Client: The target is the NIF system FeS cluster assembly NifU N-terminal domain-containing protein from Candidatus Paceibacterota.

Target sequence: MSDFYQEALIAEYREPRNQGALVNPDIEHMETNSSCGDQVTITLKLSEDKKTIDDVKWSGKGCSVSQTSMSLLSDKLIGADLDLVKTWQKQDLLPFFGMEDIAAGREKCFTMGLMAVKKAIMNWENK

Starting minibinder: PSPEEEAKELERQLIFLGDQVKRYAREGEKAFPLVKRLVKKMLDEMPPGQAERLKAMALEEYPQYRDHIERLFEAIEQ

Computed backbone of the complex, before any changes:
């Protein structure tokens, strides 16, 4: 892995993007990983037509992989189509890490944020 | 490395650059020093000529961030 990917991941963990909570979100969701006690809370603001994400804030506790993954995902979510986000998989996040795959023992942490967002969208649509 | 491996790496570098440019566009001056440092490090690791190729690809892929891309590369080249 190139030295700039390693530096970028360290910087992302130290200075995460989009941390916090939106004041009047359209969607709010909390997810807990019962295995290790990792927790993420996600707030989303949607476009007027409710088809795209205008803003996102997240907070929580977790390992460096889960927090870095959530931080990177949060910026990717801004401007994204809800229907498209529901189709995203780990493969859509791996390029930001400079990787073609992730170790099996880290996959749950790596995908926790993405799974939480997909669940949040689906729950909101079923209201 | 094979041509296929070089193409895959260039694609990853384009995605990385797009992410950094988007951050710059959203956060402005606050993010610029970090974005510049990371992108400069990436460009410094590339073979001669590839930085110009990557810039051209980024302008085509991310036309909405043209001004940010141009400013970023100009600042790095100085």
């Amino acid at each position: 892995m190139s030295d700039f990917y390693q530096e970028a991941l360290i910087a992302e963990y130290r200075e995460p993007r989009n941390q916090g909570a939106l004041v009047n979100p359209d969607i709010e969701h909390m997810e807990t990983n019962s295995s290790c006690g990792d927790q993420v809370t996600i707030t989303l603001k949607l476009s007027e037509d409710k088809k795209t994400i205008d803003d996102v804030k997240w907070s929580g506790k977790g390992c460096s992989v889960s927090q870095t993954s959530m931080s990177l995902l949060s910026d990717k979510l801004i401007g994204a189509d809800l229907d498209l986000v529901k189709t995203w998989q780990k493969q859509d996040l791996l390029p930001f890490f400079g990787m073609e795959d992730i170790a099996a023992g880290r996959e749950k942490c790596f995908t926790m944020g993405l799974m939480a967002v997909k669940k949040a969208i689906m729950n909101w649509e079923n209201k | 490395p094979s041509p296929e491996e070089e193409a895959k790496e260039l694609e990853r570098q384009l995605i990385f650059l797009g992410d950094q440019v988007k951050r710059y566009a959203r956060e402005g001056e606050k993010a610029f020093p970090l974005v510049k440092r990371l992108v400069k490090k990436m460009l410094d690791e590339m073979p001669p000529g590839q930085a110009e190729r990557l810039k051209a690809m980024a302008l085509e892929e991310y036309p909405q961030y043209r001004d940010h891309i141009e400013r970023l590369f100009e600042a790095i080249e100085q």

Consultant: Every structure and verdict here reflects how a predictive model sees the interface, with nothing measured in a lab.

Client: The first candidate changes the binder's D to E at position 19, in helix 1. D19 forms a salt bridge with target R17, rests against F96 and sits near the similarly charged D75.

Consultant: The calculation favors it, so it becomes the template for further changes. E19 keeps those contacts, while binder K22 trades backbone hydrogen bonds for a salt bridge with target D75. The longer acid may let the neighboring charges settle more comfortably.

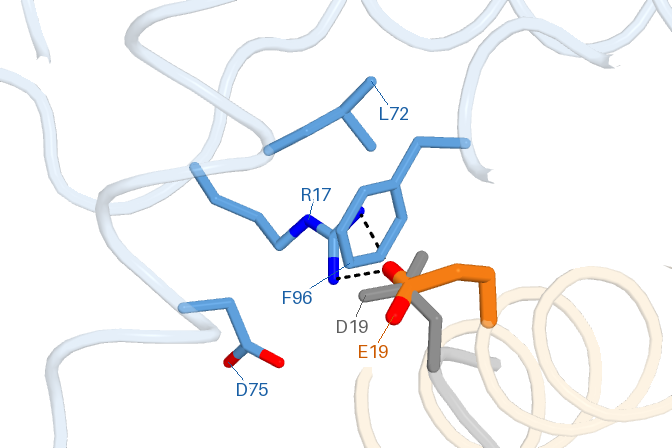
D to E at position 19, with the old side chain gray, the new one orange, and target R17, L72, D75 and F96 blue. Throughout, dashed lines are the polar contacts of just the one model drawn; a bond that most other predictions lack is treated as absent in the text.

Client: What about R to W at position 12, in helix 1? The arginine pairs with target E100 and makes a backbone hydrogen bond to target Y5.

Consultant: It is strongly disfavored, and no reliable binding arrangement emerges. Replacing a flexible cation with a bulky ring plausibly costs the pairing with E100.

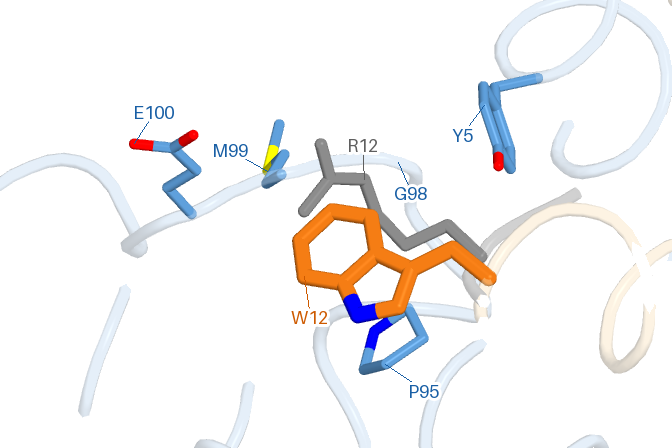
R to W at position 12, with target Y5, P95, G98, M99 and E100.

Client: And D to E at position 44, in helix 2? D44 has no lasting target contact.

Consultant: The calculation heavily disfavors this candidate and cannot place it with confidence. The contacts do not explain why.

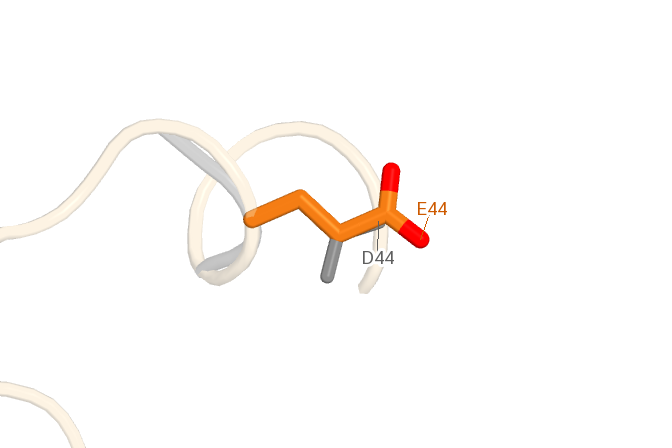
D to E at position 44, overlaid on the template's pose, with no target residue nearby.

Client: Binder K41, in helix 2, bridges to target D3 and E7 and leans on F4. How does K to R at position 41 fare?

Consultant: It is sharply disfavored, leaving the pose uncertain. The charge is unchanged, so arginine's broader tip may fit this spot poorly.

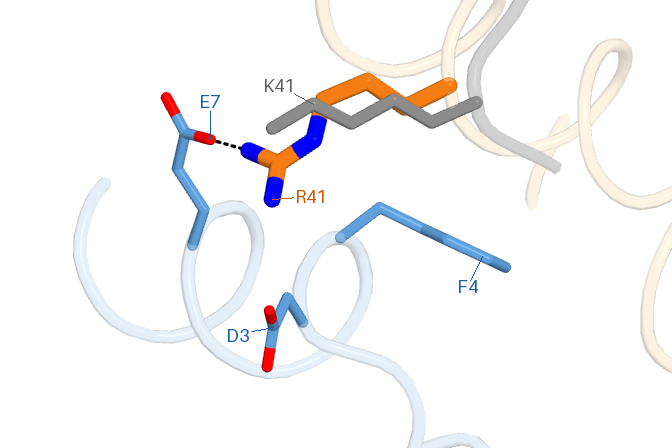
K to R at position 41, with target D3, F4 and E7.

Client: What of L to H at position 34, in helix 2? The leucine only grazes target E7 and A11.

Consultant: Strongly disfavored by the calculation, with no dependable pose. A polar ring may be a poor substitute for even light hydrophobic contact.

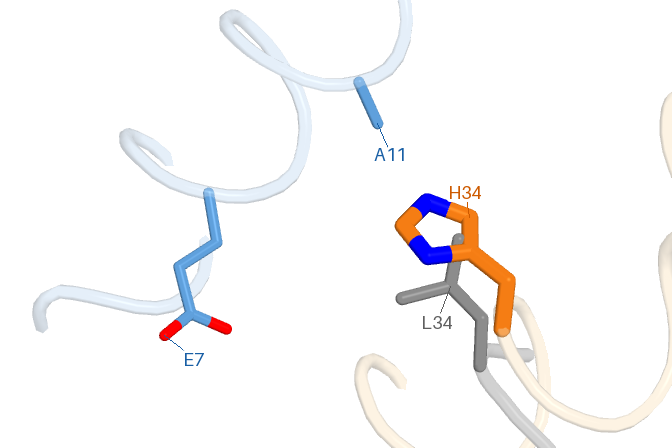
L to H at position 34, with target E7 and A11.

Client: And L to Q at position 34, replacing that same light contact?

Consultant: This is also heavily disfavored and cannot be placed reliably. Both polar replacements fare badly, suggesting that leucine's hydrophobicity matters to the interface or to the binder's own fold.

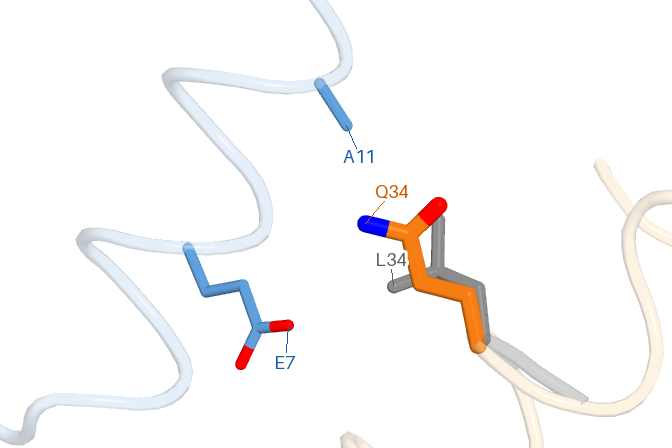
L to Q at position 34, overlaid on the template's pose, with target E7 and A11.

Client: Next is L to F at position 38, where helix 2 nestles against target F4, E7 and A8.

Consultant: The calculation disfavors it by a wide margin and finds no convincing arrangement. The ring is probably too large for the space against the target helix.

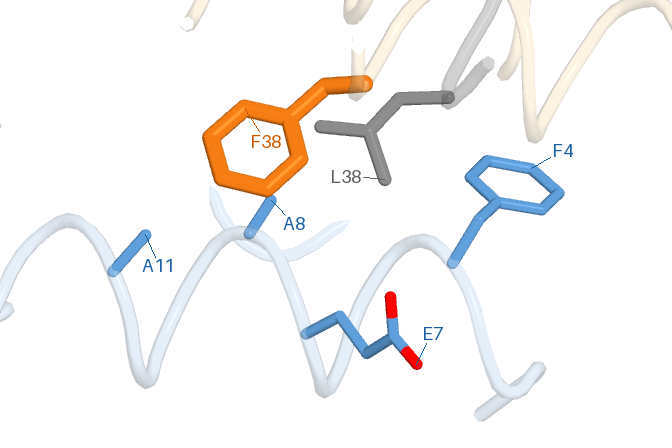
L to F at position 38, with target F4, E7, A8 and A11.

Client: How about K to E at position 41, the lysine that meets target D3, F4 and E7?

Consultant: It is greatly disfavored, without a trustworthy pose. An acid would be expected to repel both target acids. Taken with the arginine candidate, this suggests that both charge and shape count here.

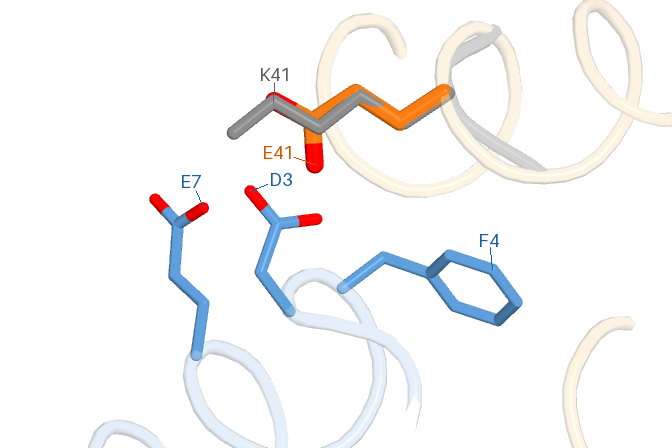
K to E at position 41, overlaid on the template's pose, with target D3, F4 and E7.

Client: One candidate combines F to I at position 16, E to D at position 19 and E to S at position 45. In helix 1, F16 touches target F4, Y5 and A8, and E19 meets R17 and F96. In helix 2, E45 hydrogen-bonds to target S2 and touches F4, near D3.

Consultant: The combination is disfavored. I16 keeps target F4 and Y5 but exchanges A8 for F96, D19 keeps the same partners, and S45 loses contact. Binder K22 also loses its salt bridge with target D75. Reduced packing may contribute, but no single change can be blamed.

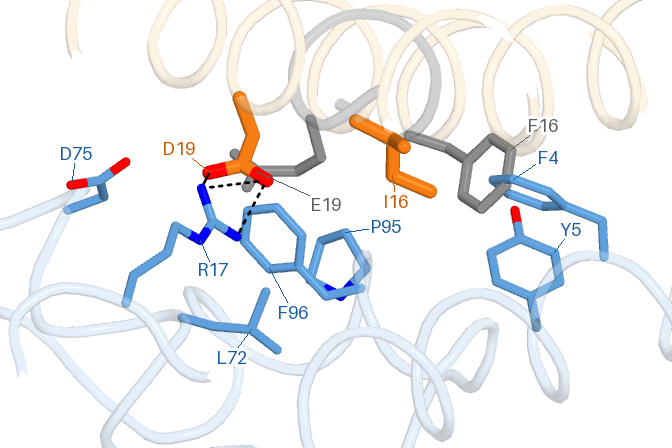
F to I at position 16 and E to D at position 19, with target residues including F4, Y5, R17 and F96.

Client: What about E to Q at position 27? This helix 1 acid lies near target E15.

Consultant: Favored by the calculation, this becomes the template. Q27 hydrogen-bonds to E15, so the amide likely turns a repulsion into an attraction while keeping about the same size.

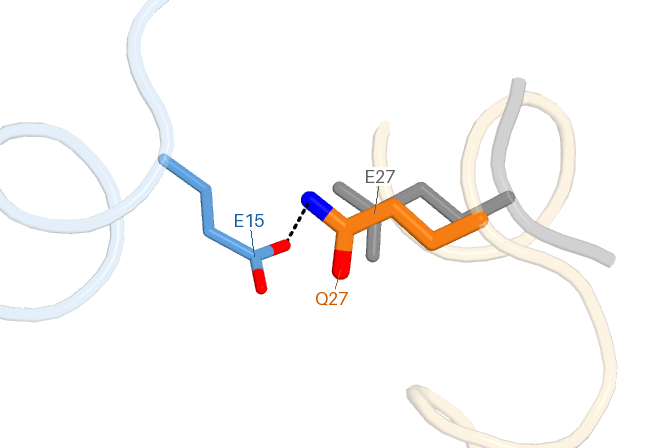
E to Q at position 27, with target E15.

Client: And E to R at position 9, a helix 1 site with no stable target contact?

Consultant: The calculation is essentially indifferent, and the template stays. R9 finds no steady partner either, which may be why.

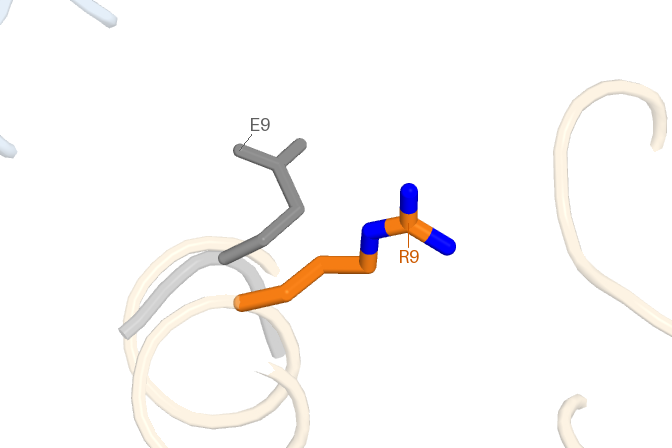
E to R at position 9, with no target residue nearby.

Client: Suppose E to R at position 9 comes with E to Q at position 45 and E to R at position 60, in helix 3. Of these, only E45 contacts the target, at S2 and F4.

Consultant: That set is favored and becomes the template. Neither arginine engages the target, and Q45 just brushes F4. Binder K41 regains a salt bridge with target D3, while binder R12 leaves target P95. Shedding negative charge may suit this acidic surface, though the credit cannot be divided among the changes.

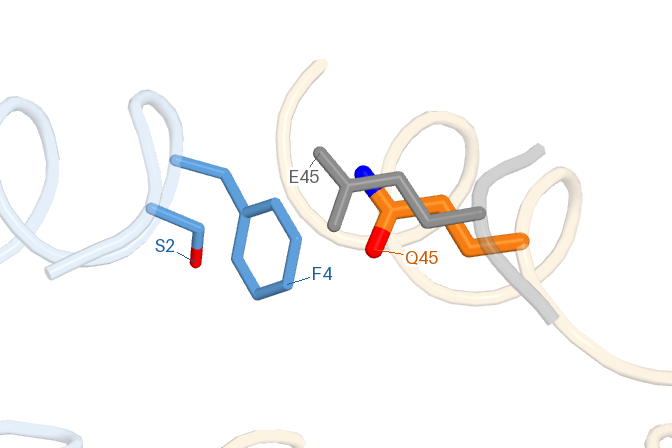
E to Q at position 45, with target S2 and F4.

Client: Binder K30, in helix 2, forms a salt bridge with target E15. What does K to S at position 30 do?

Consultant: It is neither favored nor disfavored, so the template keeps K30. Serine loses the bridge, which suggests that this pairing adds little.

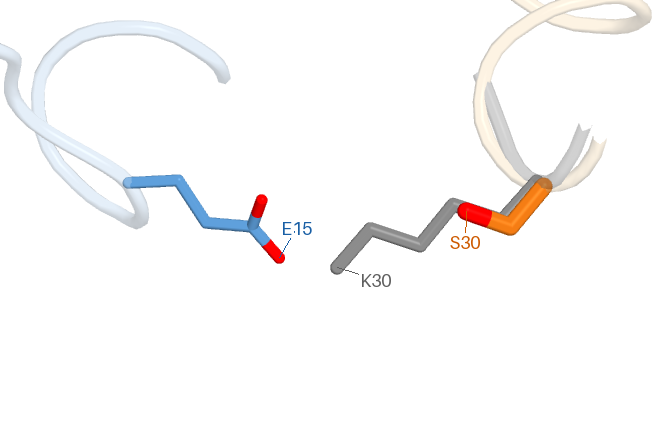
K to S at position 30, with target E15.

Client: Consider P to E at position 33, Q to F at position 50 and H to R at position 68, in helices 2, 3 and 4. None of the original residues consistently touches the target.

Consultant: Together they are strongly disfavored, and the binder's placement is unresolved. An effect on its fold is possible, but the contacts offer no explanation.

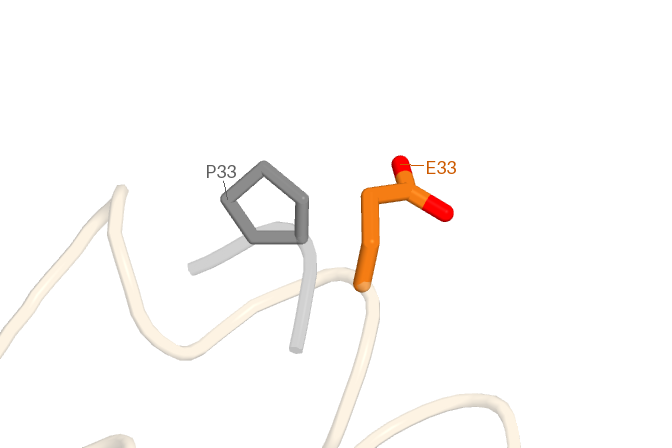
P to E at position 33, with no target residue nearby.

Client: In helix 1, what about K to Y at position 22, R to W at position 26 and Q to K at position 27? K22 pairs with target D75, R26 lies against target R17, and Q27 hydrogen-bonds to target E15.

Consultant: The calculation heavily disfavors the trio. Y22 rests on target R17, W26 skims E15 and P16, and K27 forms a salt bridge with E15. The D75 bridge disappears, and binder I15 and E19 both come off target F96, with I15 shifting to F97 and G98. Those losses probably outweigh the new pairing.

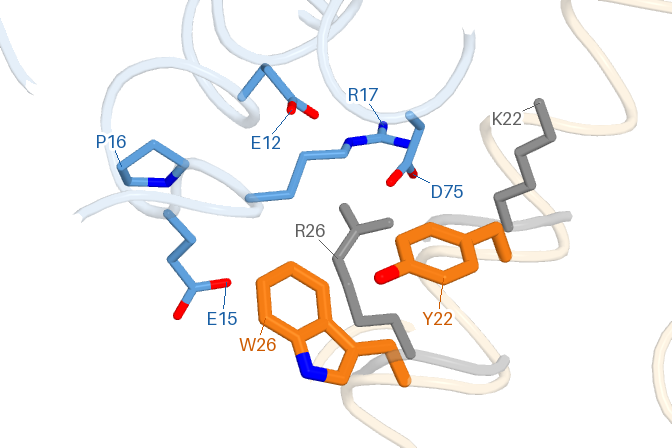
R to W at position 26 and K to Y at position 22, with target E12, E15, P16, R17 and D75.

Client: And R to W at position 37? This helix 2 arginine pairs with target E7.

Consultant: It is disfavored by the calculation. W37 lies against target F4 and E7, but the charge pair is gone, binder K41 loses its bridges to D3 and E7, and binder L34 leaves E7. Aromatic packing apparently cannot replace that network.

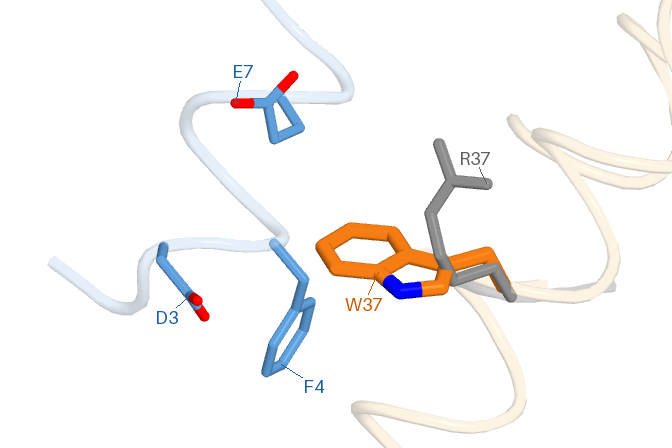
R to W at position 37, with target D3, F4 and E7.

Client: Which design comes out best overall?

Consultant: The template carrying D to E at position 19, E to Q at positions 27 and 45, and E to R at positions 9 and 60. It is strongly favored over the start, and its interface is predicted with confidence.

Its sequence: PSPEEEAKRLERQLIFLGEQVKRYARQGEKAFPLVKRLVKKMLDQMPPGQAERLKAMALREYPQYRDHIERLFEAIEQ

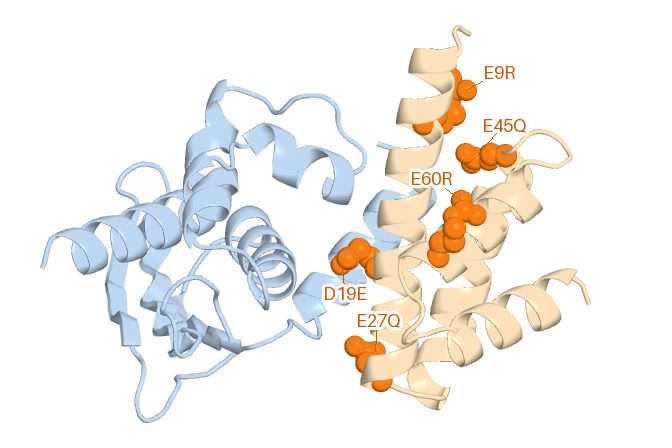
The final complex, with the target pale blue, the binder pale orange and side chains that differ from the start as orange spheres.

Client: So what does this target want from a binder?

Consultant: The predictions favor a hydrophobic center, with binder I15 on target F96 and binder F16, L38 and M42 gathered around target F4. Around it they favor complementary polar groups: binder E19 for target R17, K22 for D75, R23 for E12, a neutral Q27 for E15, and R37 and K41 for the acidic D3 and E7 patch. Fewer acids on the binder may also help.

They favor keeping leucine at binder positions 34 and 38 and lysine at 41, and avoiding tryptophan at 12 or 37 and the aromatic pair at 22 and 26 combined with lysine at 27. Even a conservative change away from the contacts, as at position 44, can undo the predicted binding.